The target was a YfiR family protein from an unclassified Rhizobacter, possibly a single domain of it.

Target sequence: MNRSTLPVLRPPSRRLAALACAAACAWVPAARADDAEQKATLVFNLLLFIDWPTDVLPPQAPSLALCIDRASPLRPAVQALDGRIVRHWRLDVRDLASAGSWSACHAVLLDSPSNAPERPPVGTLLIADGDAAPSVQAAVVLHRTGERVVFDIDLATVRQSRLQVSSKLLRVAHRVSE

The site combined a largely hydrophobic helical surface (Leu42, Phe44, Asn45, Leu48, Phe49) with a second helical stretch from Lys168 to Val172. Strands contributed Arg84, Ile85 and Arg148 through Phe151, and loops added Arg87, Ala173 and His174.

The starting design was a 70-residue minibinder: MSEKKNEYGLDPEEAKDVFYFFYEMWKAKQRSQGKEPLLEDFMEFYRELFAEDEEEYEKFLEELEKEEAQ

Structure prediction before any mutation:
Amino acid sequence: MNRSTLPVLRPPSRRLAALACAAACAWVPAARADDAEQKATLVFNLLLFIDWPTDVLPPQAPSLALCIDRASPLRPAVQALDGRIVRHWRLDVRDLASAGSWSACHAVLLDSPSNAPERPPVGTLLIADGDAAPSVQAAVVLHRTGERVVFDIDLATVRQSRLQVSSKLLRVAHRVSE
Amino acid sequence: MSEKKNEYGLDPEEAKDVFYFFYEMWKAKQRSQGKEPLLEDFMEFYRELFAEDEEEYEKFLEELEKEEAQ
Repeated sequence: MNRSTLPVLRPPSRRLAALACAAACAWVPAARADDAEQKATLVFNLLLFIDWPTDVLPPQAPSLALCIDRASPLRPAVQALDGRIVRHWRLDVRDLASAGSWSACHAVLLDSPSNAPERPPVGTLLIADGDAAPSVQAAVVLHRTGERVVFDIDLATVRQSRLQVSSKLLRVAHRVSE
Repeated sequence: MSEKKNEYGLDPEEAKDVFYFFYEMWKAKQRSQGKEPLLEDFMEFYRELFAEDEEEYEKFLEELEKEEAQ
């Protein structure tokens, strides 16, 4: 017991930095990933760091529903995420139907202002992109800065939707508002 | 059950994808603040970011050392 609890007091920080540099240079996916692929990848990673109420998305649920309009320009890239694992859940990409189906969605990626209810259901993460962003109260807004798609978080909306966002996401969000 | 100790429960391949995600978002944020995104600064940021997952951080360091030895 005594020796097995020895703390790591002498980390080789310089070797860590050198390895990370080499790894970063070794493989960058082809720079032909467009906006849609960047947005889809960003959305997938965001979902890893969101907590839903357990009555909305229990740990034993078979899937996490991500809803997007059939006509969305992002649909092909987002559809490629279908079936991937998000923590305990299989990602289930669904067509965003009439407003009544939003309660079946754990996340909605919206790129048109004409589809939003005034207020998303409790337990639904609303992610707004493009023309949808100015006309909805979204928890997350996607936008470009330079060559990179980034995200903003509205904590008031997160709280209102009864979701929780990991502080890790807040540290790398482009903007956090209250 | 180590996977239930936190909300992430990442395996090594997932940890790599998460590392890259945070690196890209962090770089964009640095540039928006007029800062040059140096990898050394990201490594310090990333270490701090996952400090509450101390066991996973130590495993990450071990994997880096093993890859350098090869």

All structures and outcomes described here were computed predictions, not measurements. Each candidate was made from, and compared with, the best design so far, called the parent sequence.

The first candidate combined E7M, E24F and K29I, which were predicted to leave the interaction with the target about as it was. Binder Phe24 still lay against target Arg148 but could not form the glutamate's salt bridge. Ile29 traded the lysine's hydrogen bonds to the target backbone at Arg171 and Ala173 for contact with Val172, and Met7 grazed target Lys168. The pose shifted, and the parent sequence was kept.

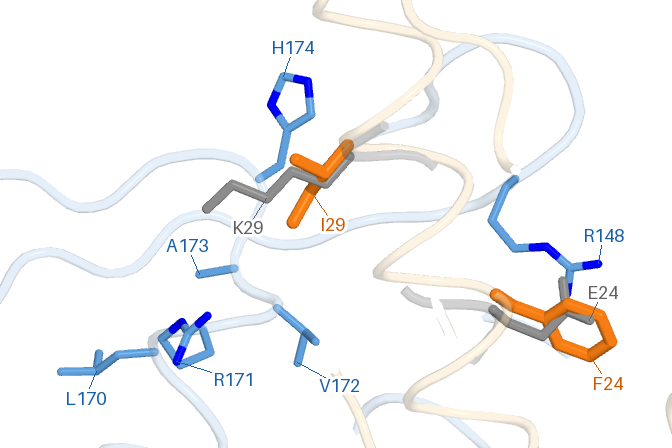
K29I and E24F are shown near target Arg148, Arg171, Val172 and Ala173, with old side chains gray, new ones orange and target residues blue. Only one of the repeated predictions is pictured each time, with dashes for its possible hydrogen bonds; a bond that most other predictions lack is treated as absent in the text.

Predicted binding strength for the F21W candidate was higher than for the parent sequence. In helix 1, the tryptophan met the same target residues as the phenylalanine: Leu42, Asn45, Phe151 and Leu169. Its larger ring probably filled this mostly nonpolar pocket better. As the pose shifted, binder Tyr8 gained contact with target Leu48 and a backbone hydrogen bond with Arg87, and binder Leu10 reached target Phe44, although binder Met25 left target Leu42. F21W was carried forward.

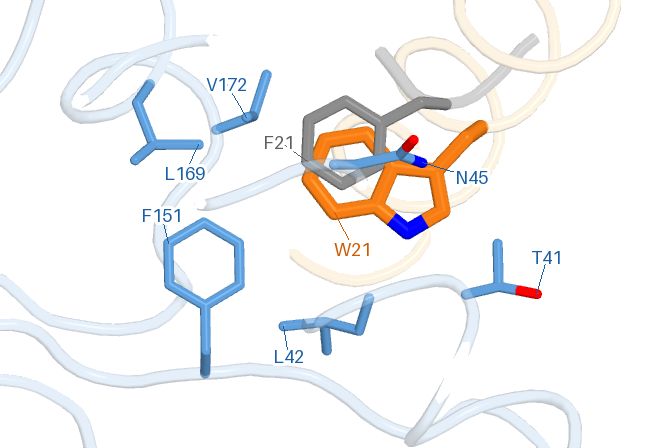
F21W is shown among target Leu42, Asn45, Phe151 and Leu169.

Within the binder, D11T, F19G and L38K did not appreciably alter the computed affinity. Loop positions 11 and 38 and helix 1 position 19 made no lasting contact with the target before or after substitution. The parent sequence stood.

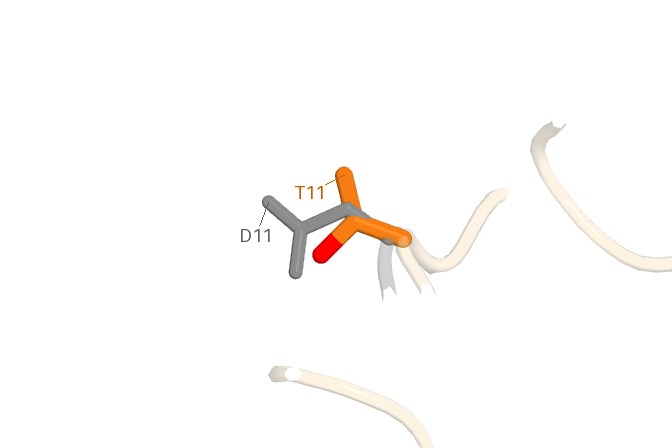
D11T is shown, with no target residue near enough to draw.

According to the prediction, the candidate with K5R, F19G and E56Y bound better than the parent sequence. Arg5, in the binder's opening loop, rested against target Ile85, where lysine had made no stable contact. Positions 19 and 56 stayed off the interface. Elsewhere, target Lys168 gained a salt bridge with binder Glu52 and a hydrogen bond with the backbone of binder Leu49, while binder Phe50 reached target Phe49. The arginine's broad, flat end group may have helped, but its effect was not isolated. All three substitutions were retained.

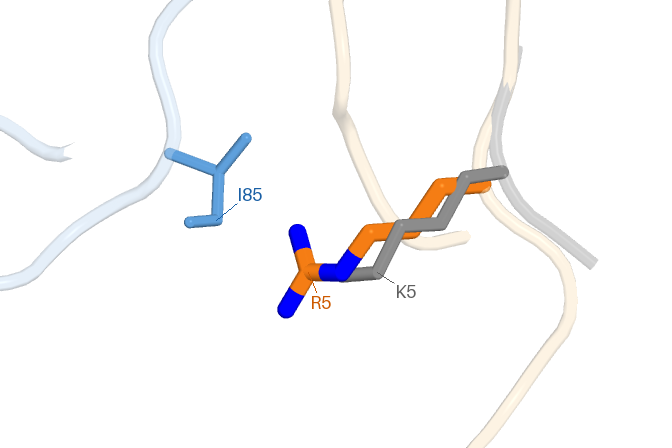
K5R is shown beside target Ile85.

Taken together, Y8F, L10A and F50W weakened the modelled interaction. Among these binder loop residues, Phe8 stayed against target Leu48 and Phe49 but lost the backbone hydrogen bond with Arg87. Ala10 lost the leucine's contacts with target Phe44 and Leu48, presumably because a methyl group was too short. Trp50 kept the phenylalanine's partners, target Phe49 and Lys168. Binder Glu14 also lost its salt bridge with target Arg84, and the candidate was dropped.

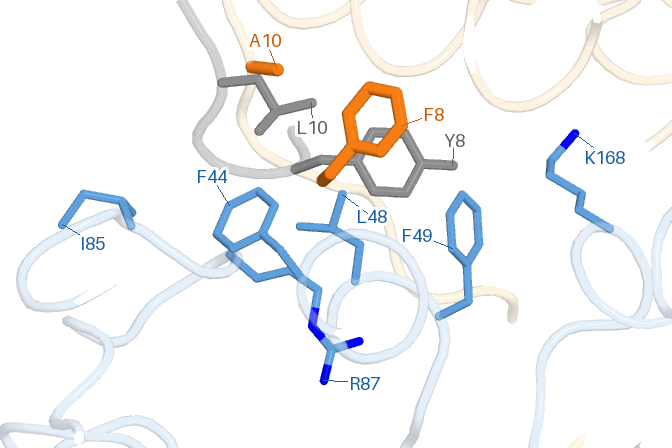
Y8F and L10A are shown with target Phe44, Leu48, Phe49 and Arg87.

Binding strength with Y8R, L10V and F50L was predicted to be far lower than for the parent sequence. Arg8 kept target Phe49 but lost Leu48 and the backbone hydrogen bond, and it brought a positive charge close to target Arg87, a likely source of repulsion. The smaller Val10 and Leu50 lost target Phe44 and Phe49, respectively, and the salt bridge from binder Glu14 again disappeared. None of these substitutions was kept.

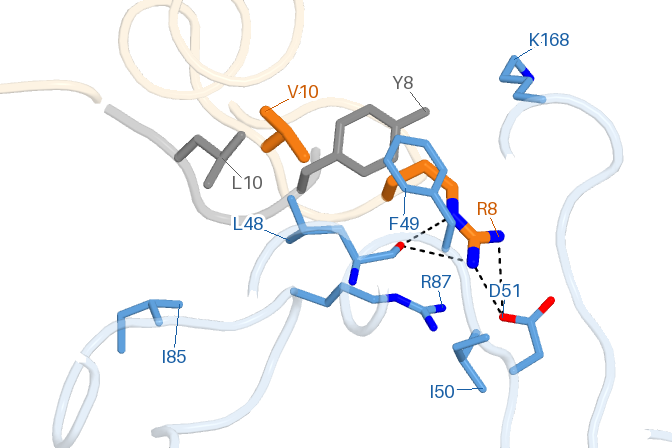
Y8R and L10V are shown with target Leu48, Phe49 and Arg87.

Within the binder, E7Q, E54K and Y57V increased the expected affinity. Gln7 only brushed target Arg87, as the glutamate had, and positions 54 and 57 in helix 3 remained away from the interface. The contacts did not explain the gain. This candidate became the parent sequence.

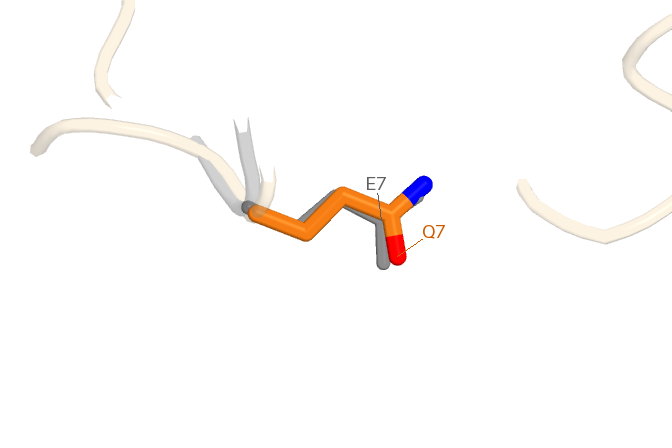
E7Q is shown, with no target residue within drawing range.

In the prediction, the Y20F candidate bound much like the parent sequence. Neither ring at this helix 1 position engaged the target consistently, so removing the hydroxyl apparently cost nothing at the interface. Tyr20 was kept.

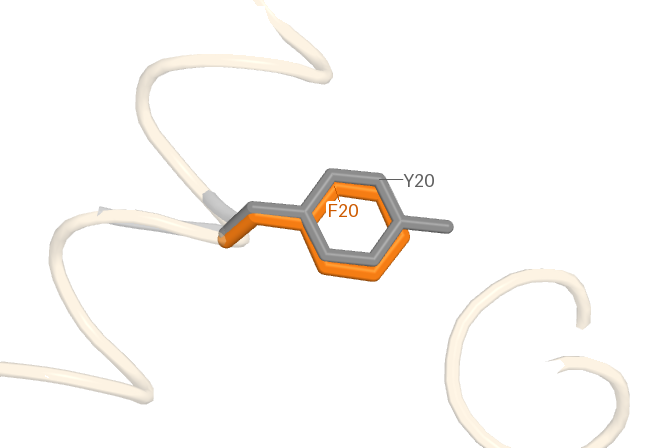
Y20F is shown without target residues, none being close enough.

The combined effect of Q7R, M25L and E52F was to weaken the predicted interaction. Arg7 remained in marginal contact with target Arg87. Leu25 preserved the methionine's contacts with target Val150, Phe151 and Val172 and added Arg148. The clearest loss lay in the loop after helix 2, where Phe52 gave up the salt bridge with target Lys168 and found no other partner. That lost charge pairing was a plausible cause, and the parent sequence was retained.

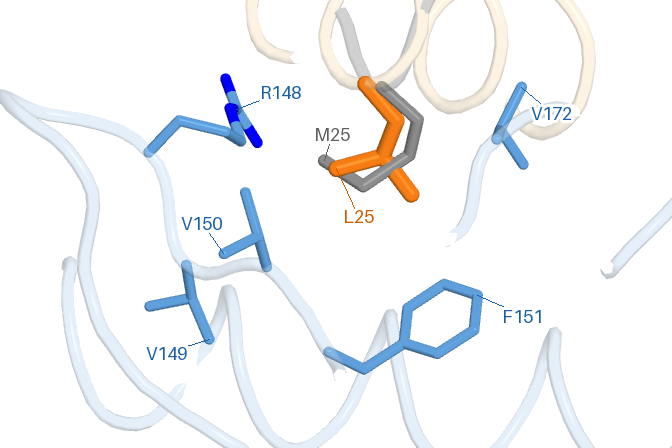
M25L is shown near target Arg148, Val150, Phe151 and Val172, with the old binder laid onto the new pose.

Computed binding strength for Y46Q was roughly level with the parent sequence. This helix 2 position had no persistent target contact as either residue. Binder Val18 gained contact with target Phe49 without evident benefit, and the substitution was not adopted.

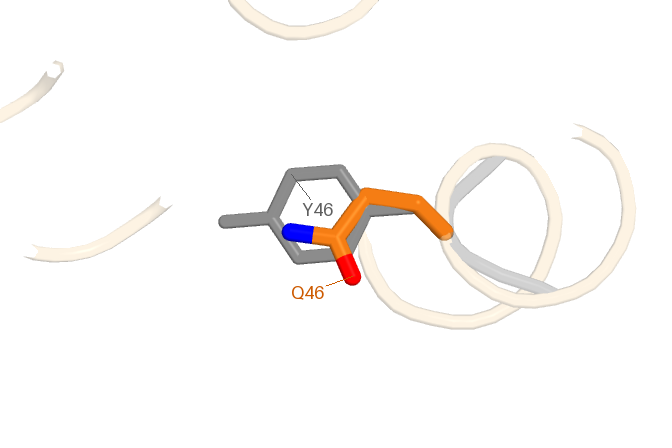
Y46Q is shown with the old binder superimposed on the new pose and no target residue near enough to draw.

Within the binder, G9D, S32A and L49F decreased the modelled affinity. Asp9 settled against target Arg87, which glycine had only grazed, and Ala32 remained at the edge of target His174. Binder Phe49 kept the leucine's interactions with target Lys168 and Arg171 and added Ser167. The pose shifted, however, separating binder Tyr8, Leu10 and Glu14 from target Leu48, Phe44 and Arg84, respectively. These losses seem to have outweighed new contacts, such as binder Trp26 with target Val172, and the candidate was set aside.

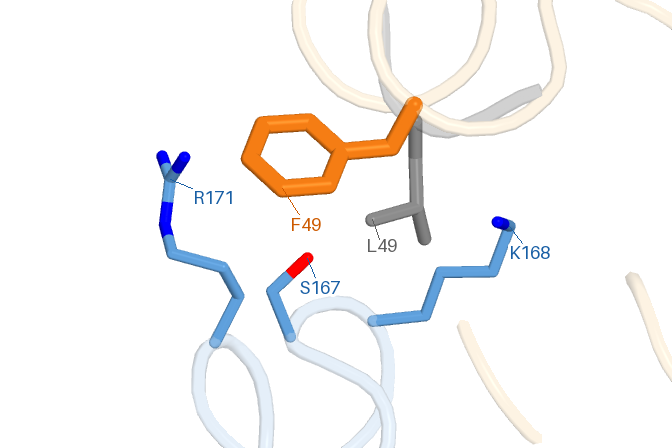
L49F is shown with target Ser167, Lys168 and Arg171, the old binder overlaid on the new pose.

According to the prediction, the candidate with M25S, S32Q and E52L bound worse than the parent sequence. Small, polar Ser25 kept target Val172 and hydrogen-bonded to Arg148, but lost Val150 and Phe151. Gln32 formed a hydrogen bond to the backbone of target His174. Leu52 lost the salt bridge with target Lys168, and binder Glu24 lost its own with target Arg148. The new hydrogen bonds apparently could not repay the lost nonpolar contact and charge pairing, so the parent sequence stayed.

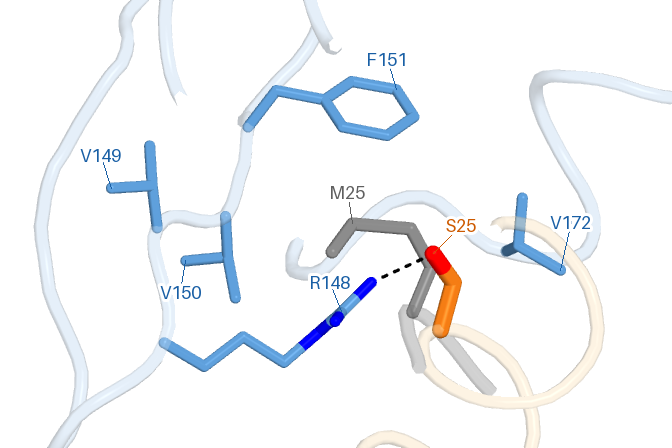
M25S is shown with target Arg148, Val150, Phe151 and Val172.

As a group, Q7N, E14N and F50W greatly weakened the computed interaction. Asn7 lost a faint contact with target Arg87, and neutral Asn14 could not sustain the salt bridge with target Arg84. Trp50 again kept target Phe49 and Lys168. Binder Tyr8, although unchanged, lost target Leu48, Phe49 and Arg87, suggesting that the opening loop had loosened from the site. The candidate was discarded.

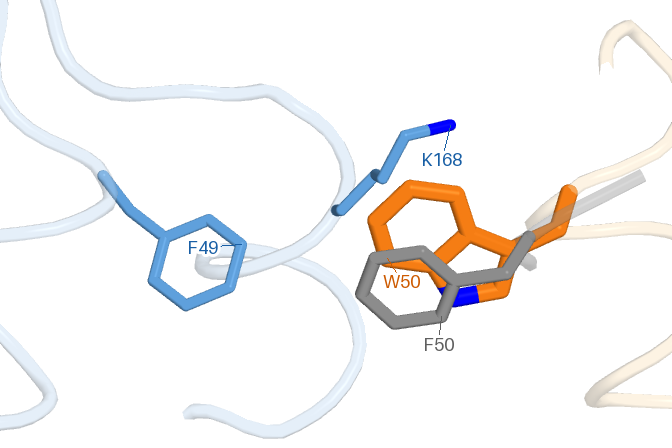
F50W is shown beside target Phe49 and Lys168.

Predicted binding strength for E24D was about equal to that of the parent sequence. Aspartate maintained both the contact and the salt bridge with target Arg148, whose long, flexible side chain could probably accommodate the shorter acid. Glu24 was kept.

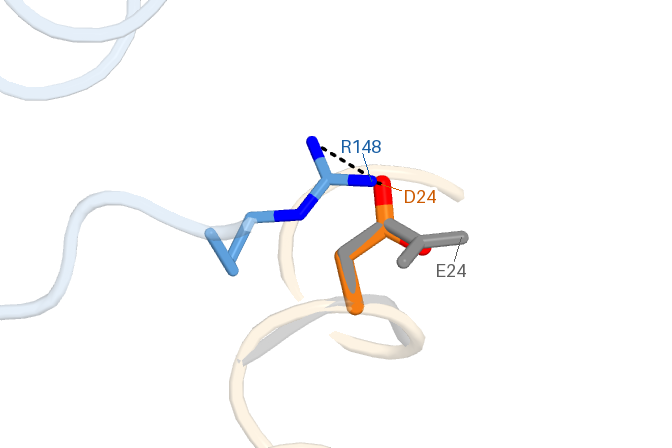
E24D is shown beside target Arg148.

Within the binder, L10A, E14K and E52Q lowered the expected affinity. Ala10 again failed to reach target Phe44 and Leu48. Lys14 reversed the charge that had paired with target Arg84 and merely skimmed Ile85, while Gln52, similar in size to glutamate but neutral, lost target Lys168. Each substitution removed an interaction, so any could have contributed, and none was carried forward.

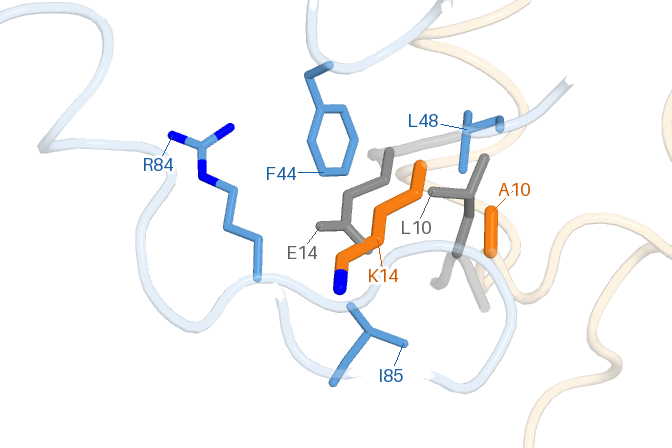
L10A and E14K are shown with target Phe44, Leu48, Arg84 and Ile85.

The candidate with R5H, F45R and E52W was predicted to bind worse than the parent sequence. His5 lost target Ile85, and Trp52 replaced the salt bridge to target Lys168 with a glancing contact. In helix 2, Arg45 lost the phenylalanine's contact with target Val172 and set a like charge beside Arg171, which was probably unfavorable. The parent sequence was kept.

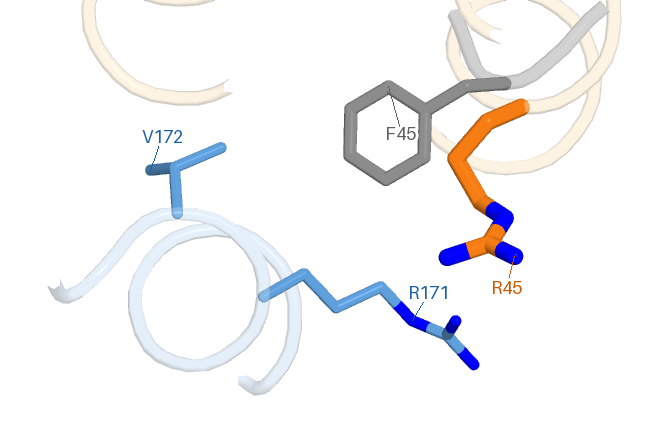
F45R is shown with target Arg171 and Val172.

The best design overall carried K5R, E7Q, F19G, F21W, E54K, E56Y and Y57V. It was predicted to bind far better than the starting design, and its interface was modelled with confidence.

Final sequence: MSEKRNQYGLDPEEAKDVGYWFYEMWKAKQRSQGKEPLLEDFMEFYRELFAEDKEYVEKFLEELEKEEAQ

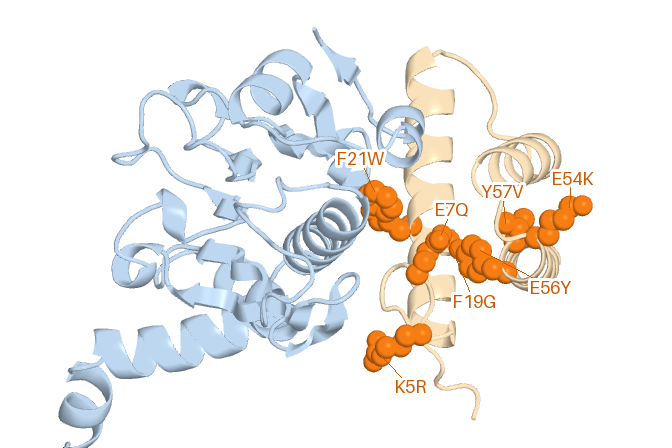
The final complex is shown with the target pale blue, the binder pale orange and the side chains that differ from the start as orange spheres.

The predictions favored a binder with large nonpolar side chains at the center of the site. Tryptophan at binder position 21, against target Leu42, Phe151 and Leu169, was the only improvement traced to a single substitution. Binder Phe22, Met25, Phe45, Leu49 and Phe50 extended this surface. In the opening loop, the favored arrangement placed Tyr8 and Leu10 over target Phe44, Leu48 and Phe49, with binder Arg5 against target Ile85.

Around this center, the predictions favored acids facing the target's basic residues, particularly binder Glu14 with target Arg84 and binder Glu52 with target Lys168. Binder Glu48 also paired with target Arg171, while position 24, opposite target Arg148, tolerated change. The features to avoid, inferred from candidates with several substitutions, were positive charge at binder positions 8 and 45, small side chains at 10 and 25, and loss of the acids at 14 and 52.